Engineer: The target is uS8, a small ribosomal subunit protein from Burkholderia cenocepacia. Its site combines strands, two loops and a helix end.

Target: MSMSDPIADMLTRIRNAQMVEKVSVAMPSSKVKVAIAQVLKDEGYIDDFAVKAEGAKSELNIALKYYAGRPVIERLERVSKPGLRVYRGRNDIPQVMNGLGVAIVSTPKGVMTDRKARATGVGGEVICYVA

Starting antibody Fv: VH: EVQLVQSGAEVKKPGSSVKVSCKASGGTFSGYGVSWVRQAPGQGLEWMGGILPIFGITNYAQKFQGRVTITADESTSTAYMELSSLRSEDTAVYYCARNSLDGPRYFESWGQGTLVTVSS VL: NFMLTQPHSVSESPGKTVTISCTRSSGDIGGRFVYWYQQRPGSAPTTVIYRNSNRPSGVPDRFSGSIDSSSNSASLTISGLKTEDEADYYCQSYDSSLSRVVFGGGTKLTVL

The two are predicted to dock like this:
Amino acid sequence: MSMSDPIADMLTRIRNAQMVEKVSVAMPSSKVKVAIAQVLKDEGYIDDFAVKAEGAKSELNIALKYYAGRPVIERLERVSKPGLRVYRGRNDIPQVMNGLGVAIVSTPKGVMTDRKARATGVGGEVICYVA
Amino acid sequence: EVQLVQSGAEVKKPGSSVKVSCKASGGTFSGYGVSWVRQAPGQGLEWMGGILPIFGITNYAQKFQGRVTITADESTSTAYMELSSLRSEDTAVYYCARNSLDGPRYFESWGQGTLVTVSS
Amino acid sequence: NFMLTQPHSVSESPGKTVTISCTRSSGDIGGRFVYWYQQRPGSAPTTVIYRNSNRPSGVPDRFSGSIDSSSNSASLTISGLKTEDEADYYCQSYDSSLSRVVFGGGTKLTVL
């Protein structure tokens, strides 16, 4: 059976891998997961990601980032979930840790940070908080 | 168990280059990072650099920046280290070592070592 | 960036206990995992301790690793010392600020 929240699974795999200082973490790929990984890379939370074909399926690999002896990602919290979706308008997207972190938002114009969503003038589904 | 088999010993003249190979057998190449560590006679281990082939990421120790090139060929499961502008102090045993990407950055497997002697 | 400092040599009699220290020059020793390698003459290194205190399969339980935050050091302790333990020992950690692997200078253990 498929898992009920693949994005929650992605975030849990990242957190668990960081606790033991893994170099990277692997998971089944999807367009949403790749879009989230792209935001994490652009914001400096991960070193890189790569998608490799594994037969008929694709695998997403994420190179985890550590700095000053600890993971760069300190908090990674699922917000919107299948049983309770969270949507916010452009002006209602919360700041994460008074601006020290980001919210990742799925918008009609793509998956992006809270800052980019506000600058673009869109709202959307709040996927997760990152700090 | 995975074995890392390195190319044979070499004798080189100052100013030349050497390219050492490290072939992995009995495992999946893409699940690992490969580092090169050298040891001069009677000296300790010195990390030179490494590669994460699945990402194409290379990192070099500052001391070797500009002189070392580390590459990987996934089709042959082989990593390479090329050191240019050789000097007598580059005489050492050169080890390849690898770490699982599904684990922390430590070396779980080592090649047998390749002696490179630089003499005029 | 940081350095890992080890004593150049240590010696002890068979059956006794020896401790090899690994002191970190800056930043907390506990901020990143410490690893220990054994290298016998003419051989490649092998792992004896990973993630501060864990032993790989096949490594005797007389090998143990620990962290001491107050001295900012890691230690490899070998109890019930045997002549076959005579080797060079290296600690290792990762310097994420420079994306590099750091080895200690190595300790020659002599068993007399």

Analyst: Every structure and outcome here is computed, not measured. Numbering is sequential along each chain. Binder residues are marked heavy or light, and unmarked ones are the target's. The heavy chain covers the strands and the loop at Val23, while the light chain meets Val20, Glu21 and the loop around Gly69.

Engineer: Light Gly31 in CDR-L1 grazes Glu21 and Gly69. If I introduce light G31R, does binding go down?

Analyst: No, predicted binding holds about steady, so the baseline, our running best, stays. The arginine sits near Arg70, whose like charge may offset any gain.

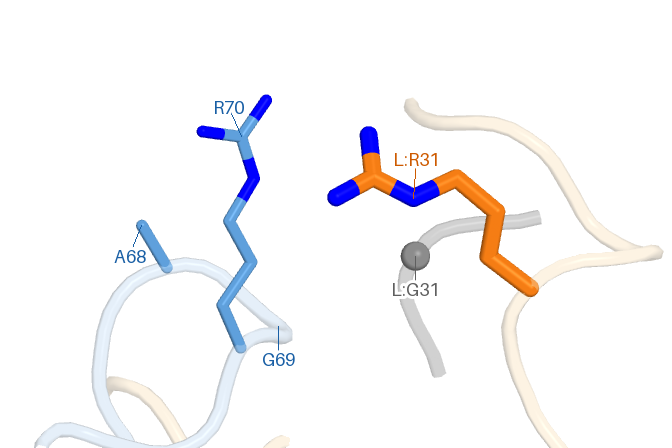
Light G31R near Ala68, Gly69 and Arg70, with the old side chain gray, the new orange and target residues blue. Throughout, dashed lines are the polar contacts of just the one model drawn; only those that persist from model to model count as bonds in the text.

Engineer: Light Phe33 rests on Val20 and Glu21. How does light F33Q affect the bound state?

Analyst: The modelled complex is stabilised, and this becomes the baseline. Glutamine only brushes Glu21, and light Arg32 stops packing there. A polar residue may suit that acidic neighbour, though the contacts don't explain the gain.

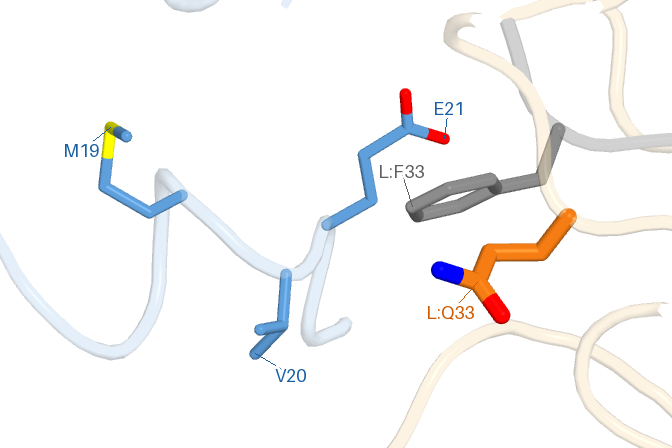
Light F33Q beside Met19, Val20 and Glu21.

Engineer: In CDR-H3, heavy Ser100 grazes Val23 and heavy Asp102 salt-bridges Lys22. Light Arg32 hydrogen-bonds to Gly69's backbone. Does heavy S100N/D102N with light R32Y strengthen the hold?

Analyst: Yes, predicted binding strengthens, and all three carry forward. Heavy Asn100 has no stable contact, heavy Asn102 hydrogen-bonds to Lys22, and light Tyr32 covers Ala68 and Gly69, bonding to Ala68's backbone. A closer fit on that loop may help, but no mutation is isolated.

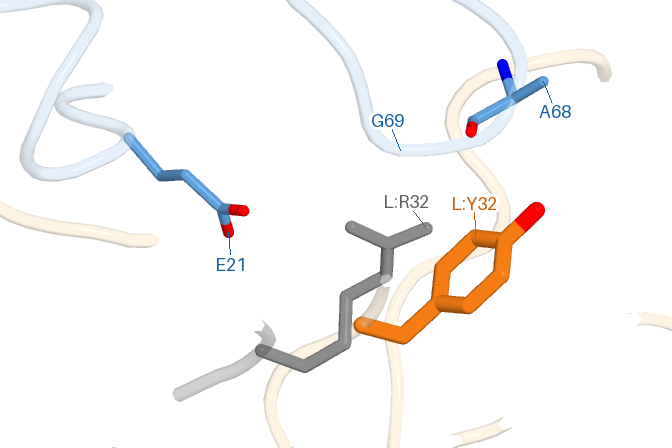
Light R32Y with Glu21, Ala68 and Gly69.

Engineer: Heavy Leu52 lies against Val23, light Arg51 against Val20, and light Gly31 still skims Glu21 and Gly69. Does heavy L52M with light G31R/R51V improve recognition?

Analyst: No, predicted recognition is essentially unaffected, so the baseline stays. Light Arg31 packs against Arg70, but the methionine hardly reaches Val23 and the valine leaves Val20. Gains and losses may cancel.

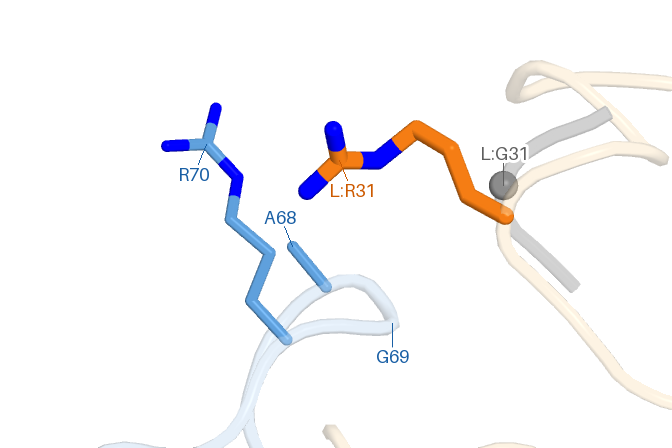
Light G31R beside Ala68, Gly69 and Arg70.

Engineer: Heavy Asn99 brushes Val23. Were the binder to carry heavy N99E with that same light G31R/R51V pair, how would it fare?

Analyst: Likely better, and it becomes the baseline. Heavy Glu99 still only brushes Val23, but new hydrogen bonds join light Arg31 to Gly69, heavy Asn102 to Ser24 and heavy Arg105 to Glu21's backbone. Some other contacts go, suggesting CDR-H3 resettles. Unlike the previous round, this also retains heavy Leu52, so the glutamate can't take sole credit.

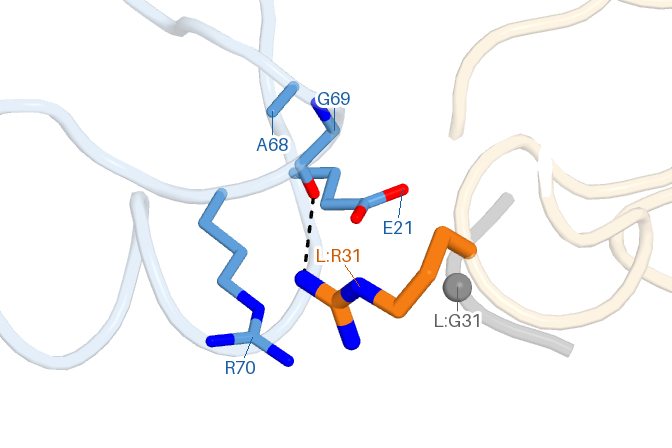
Light G31R with Glu21, Ala68, Gly69 and Arg70.

Engineer: Heavy Asn102 bonds to Lys22 and Ser24, heavy Gly103 grazes Lys22, and light Tyr32 covers Ala68 and Gly69. If I introduce heavy N102V/G103Y with light Y32L, does binding go down?

Analyst: Yes, predicted binding drops sharply, and none is kept. No reliable pose emerges to explain it, though replacing glycine may restrict the loop's shape.

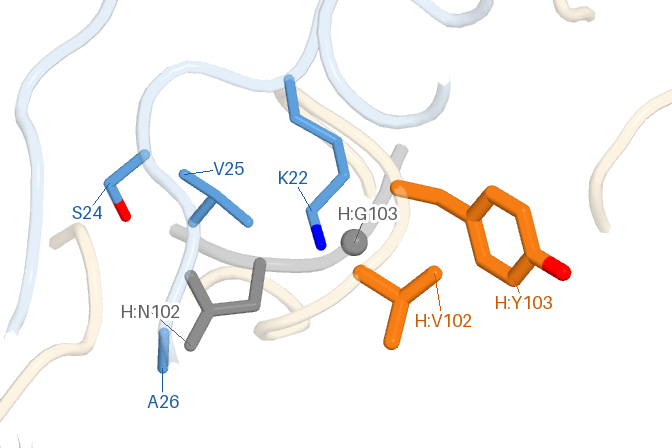
Heavy N102V/G103Y near Lys22, Ser24, Val25 and Ala26.

Engineer: Light Leu98 in CDR-L3 touches Glu21, Tyr66 and Gly69. How would you characterise the impact of light L98N?

Analyst: The modelled bound state is destabilised, so leucine stays. Asparagine retains only Tyr66, and hydrogen bonds disappear on both binder chains. Leucine's nonpolar bulk probably bridges the two target loops.

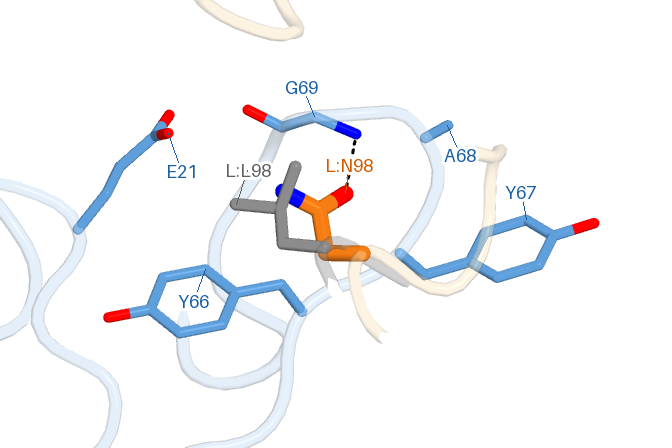
Light L98N among Glu21, Tyr66 and Gly69.

Engineer: Heavy Leu101 rests on Val23 and pairs backbones with Ser24, while heavy Asn102 bonds to Lys22 and Ser24. Does heavy L101I/N102W strengthen the hold?

Analyst: Yes, computed binding strengthens, giving a new baseline. Isoleucine keeps the backbone pairing and packs against Val23 and Ser24. Tryptophan keeps the Lys22 bond, spreads over Ser24, Val25 and Ala26, and hydrogen-bonds to Asn61. Its broad ring with one polar group plausibly suits this strand surface, though the gain belongs to the pair.

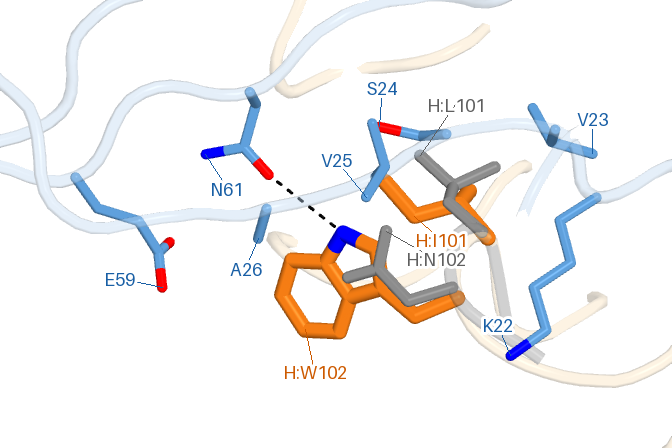
Heavy L101I/N102W along Lys22 to Ala26, with Glu59 and Asn61.

Engineer: Heavy Ser30 in CDR-H1 bonds to Lys52, heavy Trp102 covers that strand, and heavy Arg105 contacts Glu21 and Val23. Does heavy S30Y/W102L/R105I improve recognition?

Analyst: No, predicted recognition worsens greatly, and the baseline stands. The binder has no dependable placement. Changing three hydrogen-bonding residues together may remove too much support.

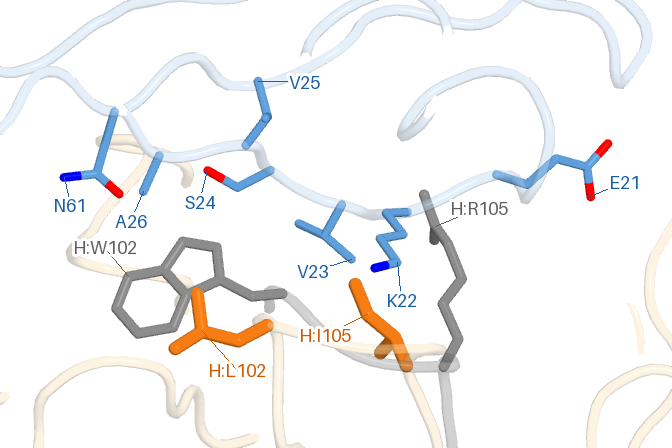
Heavy W102L/R105I laid onto the earlier pose, near Glu21 to Ala26 and Asn61.

Engineer: Heavy Ile101 sits on Val23 and Ser24, and light Arg31 on Arg70. How would a binder with heavy I101R and light R31K fare?

Analyst: Likely far worse, so both are dropped. Heavy Arg101 salt-bridges Glu59, but light Lys31 has no lasting contact and heavy Trp102 loses its hydrogen bonds. The new charge pair may draw CDR-H3 out of position.

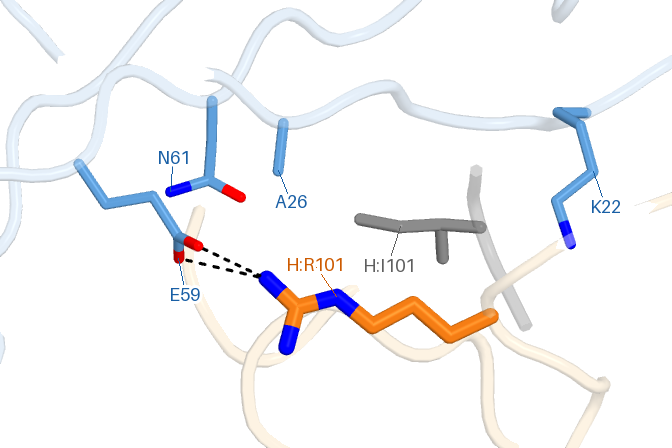
Heavy I101R near Lys22, Ala26, Glu59 and Asn61, with the old binder laid onto the new pose.

Engineer: Heavy Trp102 spans Ser24 to Ala26, while light Tyr32 and light Ser96 hold Ala68 and Gly69. If I introduce heavy W102N with light Y32N/S96T, does binding go down?

Analyst: Yes, it is predicted to drop, and the baseline remains. Heavy Asn102 bonds to Lys22 and Ser24, light Asn32 bonds to Glu21 and Gly69, and light Thr96 keeps the backbone pairing. Hydrogen bonds apparently don't replace the lost aromatic packing.

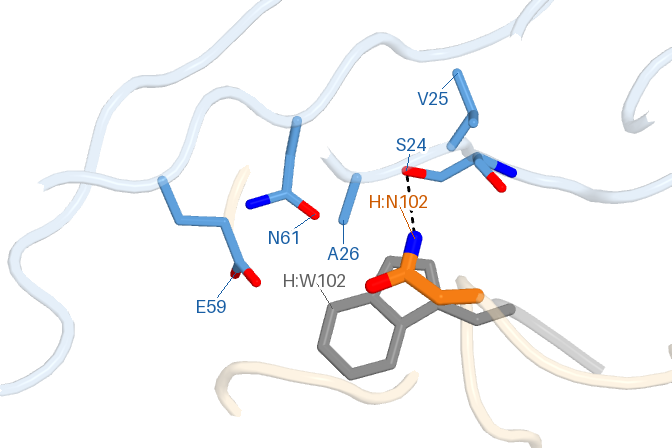
Heavy W102N beside Ser24, Val25, Ala26 and Asn61.

Engineer: Light Tyr32 lies over Ala68 and Gly69. What does light Y32W do to the bound state?

Analyst: It is strongly destabilised in the prediction, so tyrosine stays. Tryptophan covers the same residues, but light Arg31 loses its packing, and light Ser96 and heavy Arg105 lose hydrogen bonds. The larger ring may displace its neighbours.

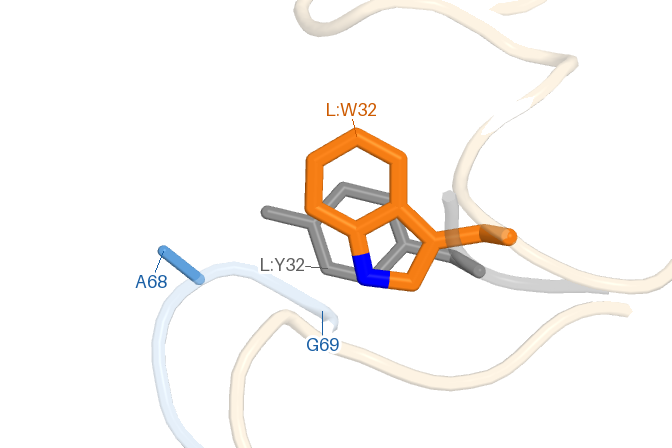
Light Y32W against Ala68 and Gly69.

Engineer: Heavy Ile101 and heavy Trp102 grip the Ser24 strand, and light Ser97 skims Tyr66. Does heavy I101F/W102N with light S97Y strengthen the hold?

Analyst: No, predicted binding gets much weaker, and none carries forward. Light Tyr97 reaches Tyr67, but heavy Phe101 keeps only Val23 and heavy Asn102 merely grazes Lys22. Losing both backbone pairing and ring packing on the strand probably outweighs the new contact.

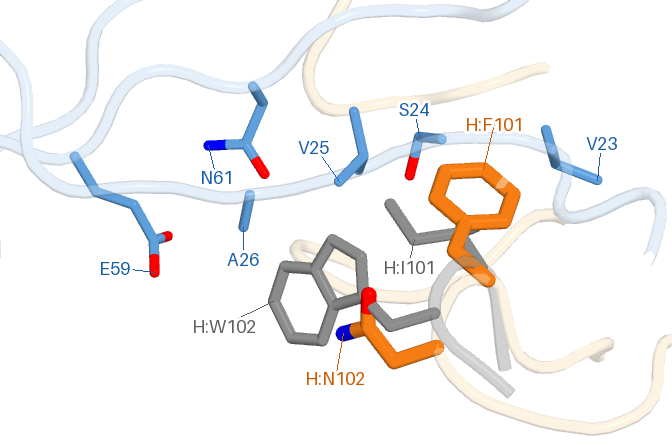
Heavy I101F/W102N near Val23 to Ala26 and Asn61.

Engineer: In CDR-H2, heavy Phe55 nestles among Ser24, Phe49, Ala50 and Asn61 to Ala63. Heavy Ile57 brushes Asp47, Asp48 and Ala63, and heavy Glu99 brushes Val23. Does heavy F55L/I57L/E99A improve recognition?

Analyst: No, computed recognition is far worse, with no trustworthy pose, and the baseline holds. Losing the ring is a plausible cause, but it isn't isolated.

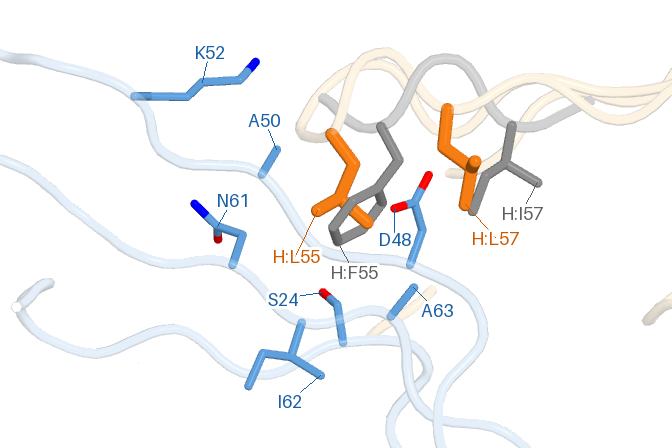
Heavy F55L/I57L near Ser24, Asp48, Ala50 and Asn61 to Ala63.

Engineer: With heavy Phe55 and heavy Ile57 on those strands, and heavy Ile101 on Val23 and Ser24, how would heavy F55T/I57F/I101E fare?

Analyst: Likely far worse, so it is set aside. The pose is too uncertain to read, but two nonpolar packing residues turn polar, which may loosen the heavy chain's footing.

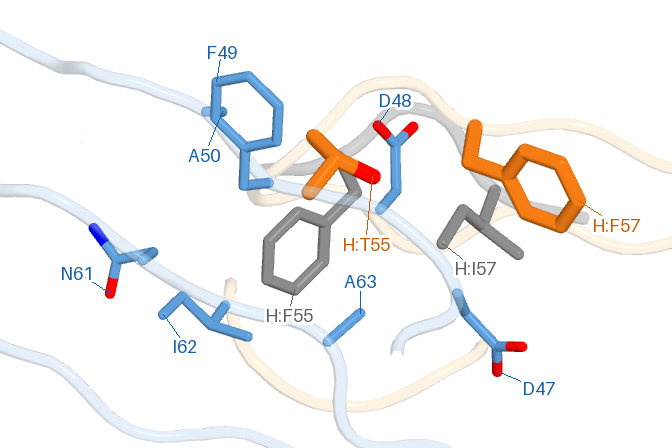
Heavy F55T/I57F near Asp47 to Ala50 and Asn61 to Ala63.

Engineer: Light Leu98 spans Glu21, Tyr66 and Gly69. If I introduce light L98T, does binding go down?

Analyst: Yes, predicted binding falls steeply, and leucine is retained. Threonine touches only Tyr66, and light Ser96 loses bonds to Ala68 and Gly69. Like asparagine, it seems unable to bridge the loops.

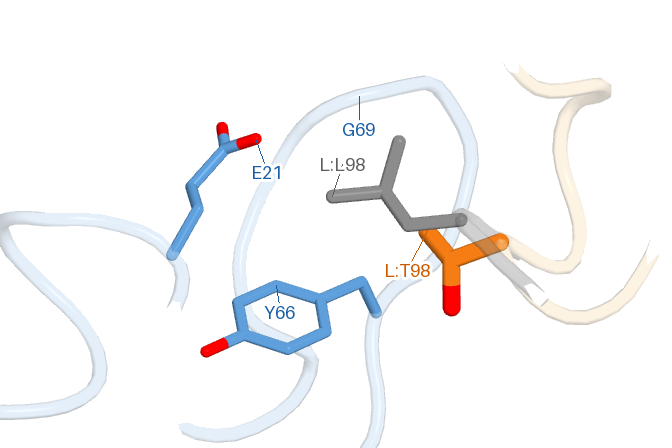
Light L98T with Glu21, Tyr66 and Gly69.

Engineer: Heavy Ser30 hydrogen-bonds to Lys52. How would you characterise the impact of heavy S30R?

Analyst: The modelled complex is greatly destabilised, so serine stays. Arginine trades that bond for salt bridges to Glu54 and Glu59. Those contacts don't explain the drop, though bulk and positive charge near Lys52 may be unfavourable.

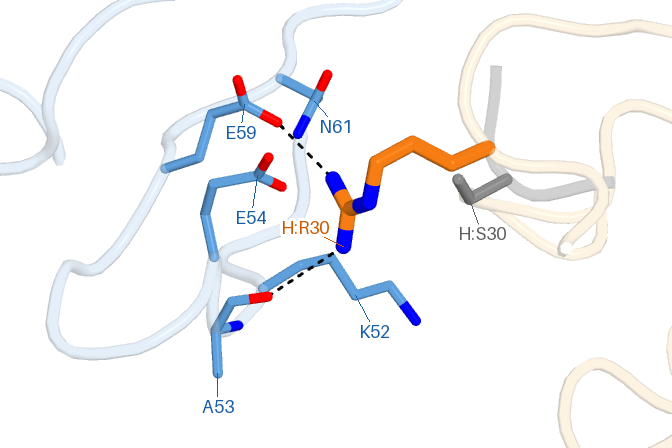
Heavy S30R near Lys52, Glu54 and Glu59.

Engineer: Which design is best overall?

Analyst: The one carrying heavy N99E/S100N/L101I/D102W and light G31R/R32Y/F33Q/R51V. It is predicted to bind far better than the start, with a confidently modelled interface.

Final design: VH: EVQLVQSGAEVKKPGSSVKVSCKASGGTFSGYGVSWVRQAPGQGLEWMGGILPIFGITNYAQKFQGRVTITADESTSTAYMELSSLRSEDTAVYYCARENIWGPRYFESWGQGTLVTVSS VL: NFMLTQPHSVSESPGKTVTISCTRSSGDIGRYQVYWYQQRPGSAPTTVIYVNSNRPSGVPDRFSGSIDSSSNSASLTISGLKTEDEADYYCQSYDSSLSRVVFGGGTKLTVL

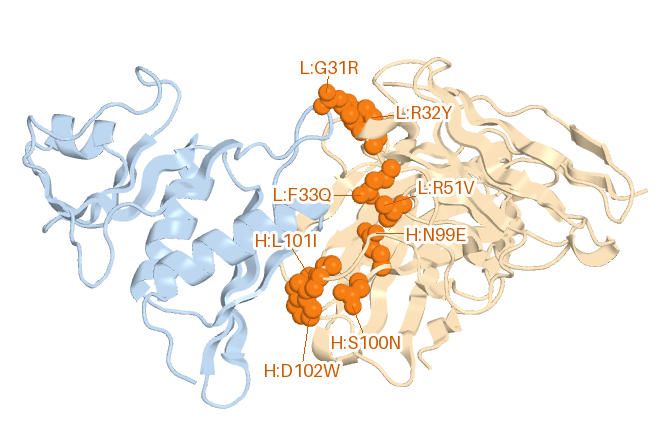
The final complex, with the target pale blue, the binder pale orange and side chains differing from the start as orange spheres.

Engineer: What does this target want from a binder?

Analyst: The predictions favour close packing supported by backbone hydrogen bonds. On the strands, that means aromatic heavy Phe55 and heavy Trp102, with aliphatic heavy Ile101 pairing with Ser24, although these positions only change in combinations. On the loops, they favour light Tyr32 over Ala68 and Gly69, nonpolar light Leu98 as a bridge, and polar light Gln33 by Glu21. Small hydrogen-bonding residues fit at heavy Ser30 and light Ser96.

They disfavour tryptophan at light 32, small polar residues at light 98, and combinations that remove the heavy-chain rings or put a charge or ring at heavy 101. A new salt bridge is no guarantee either, since both designs that reach Glu59 with an arginine are predicted to bind far worse.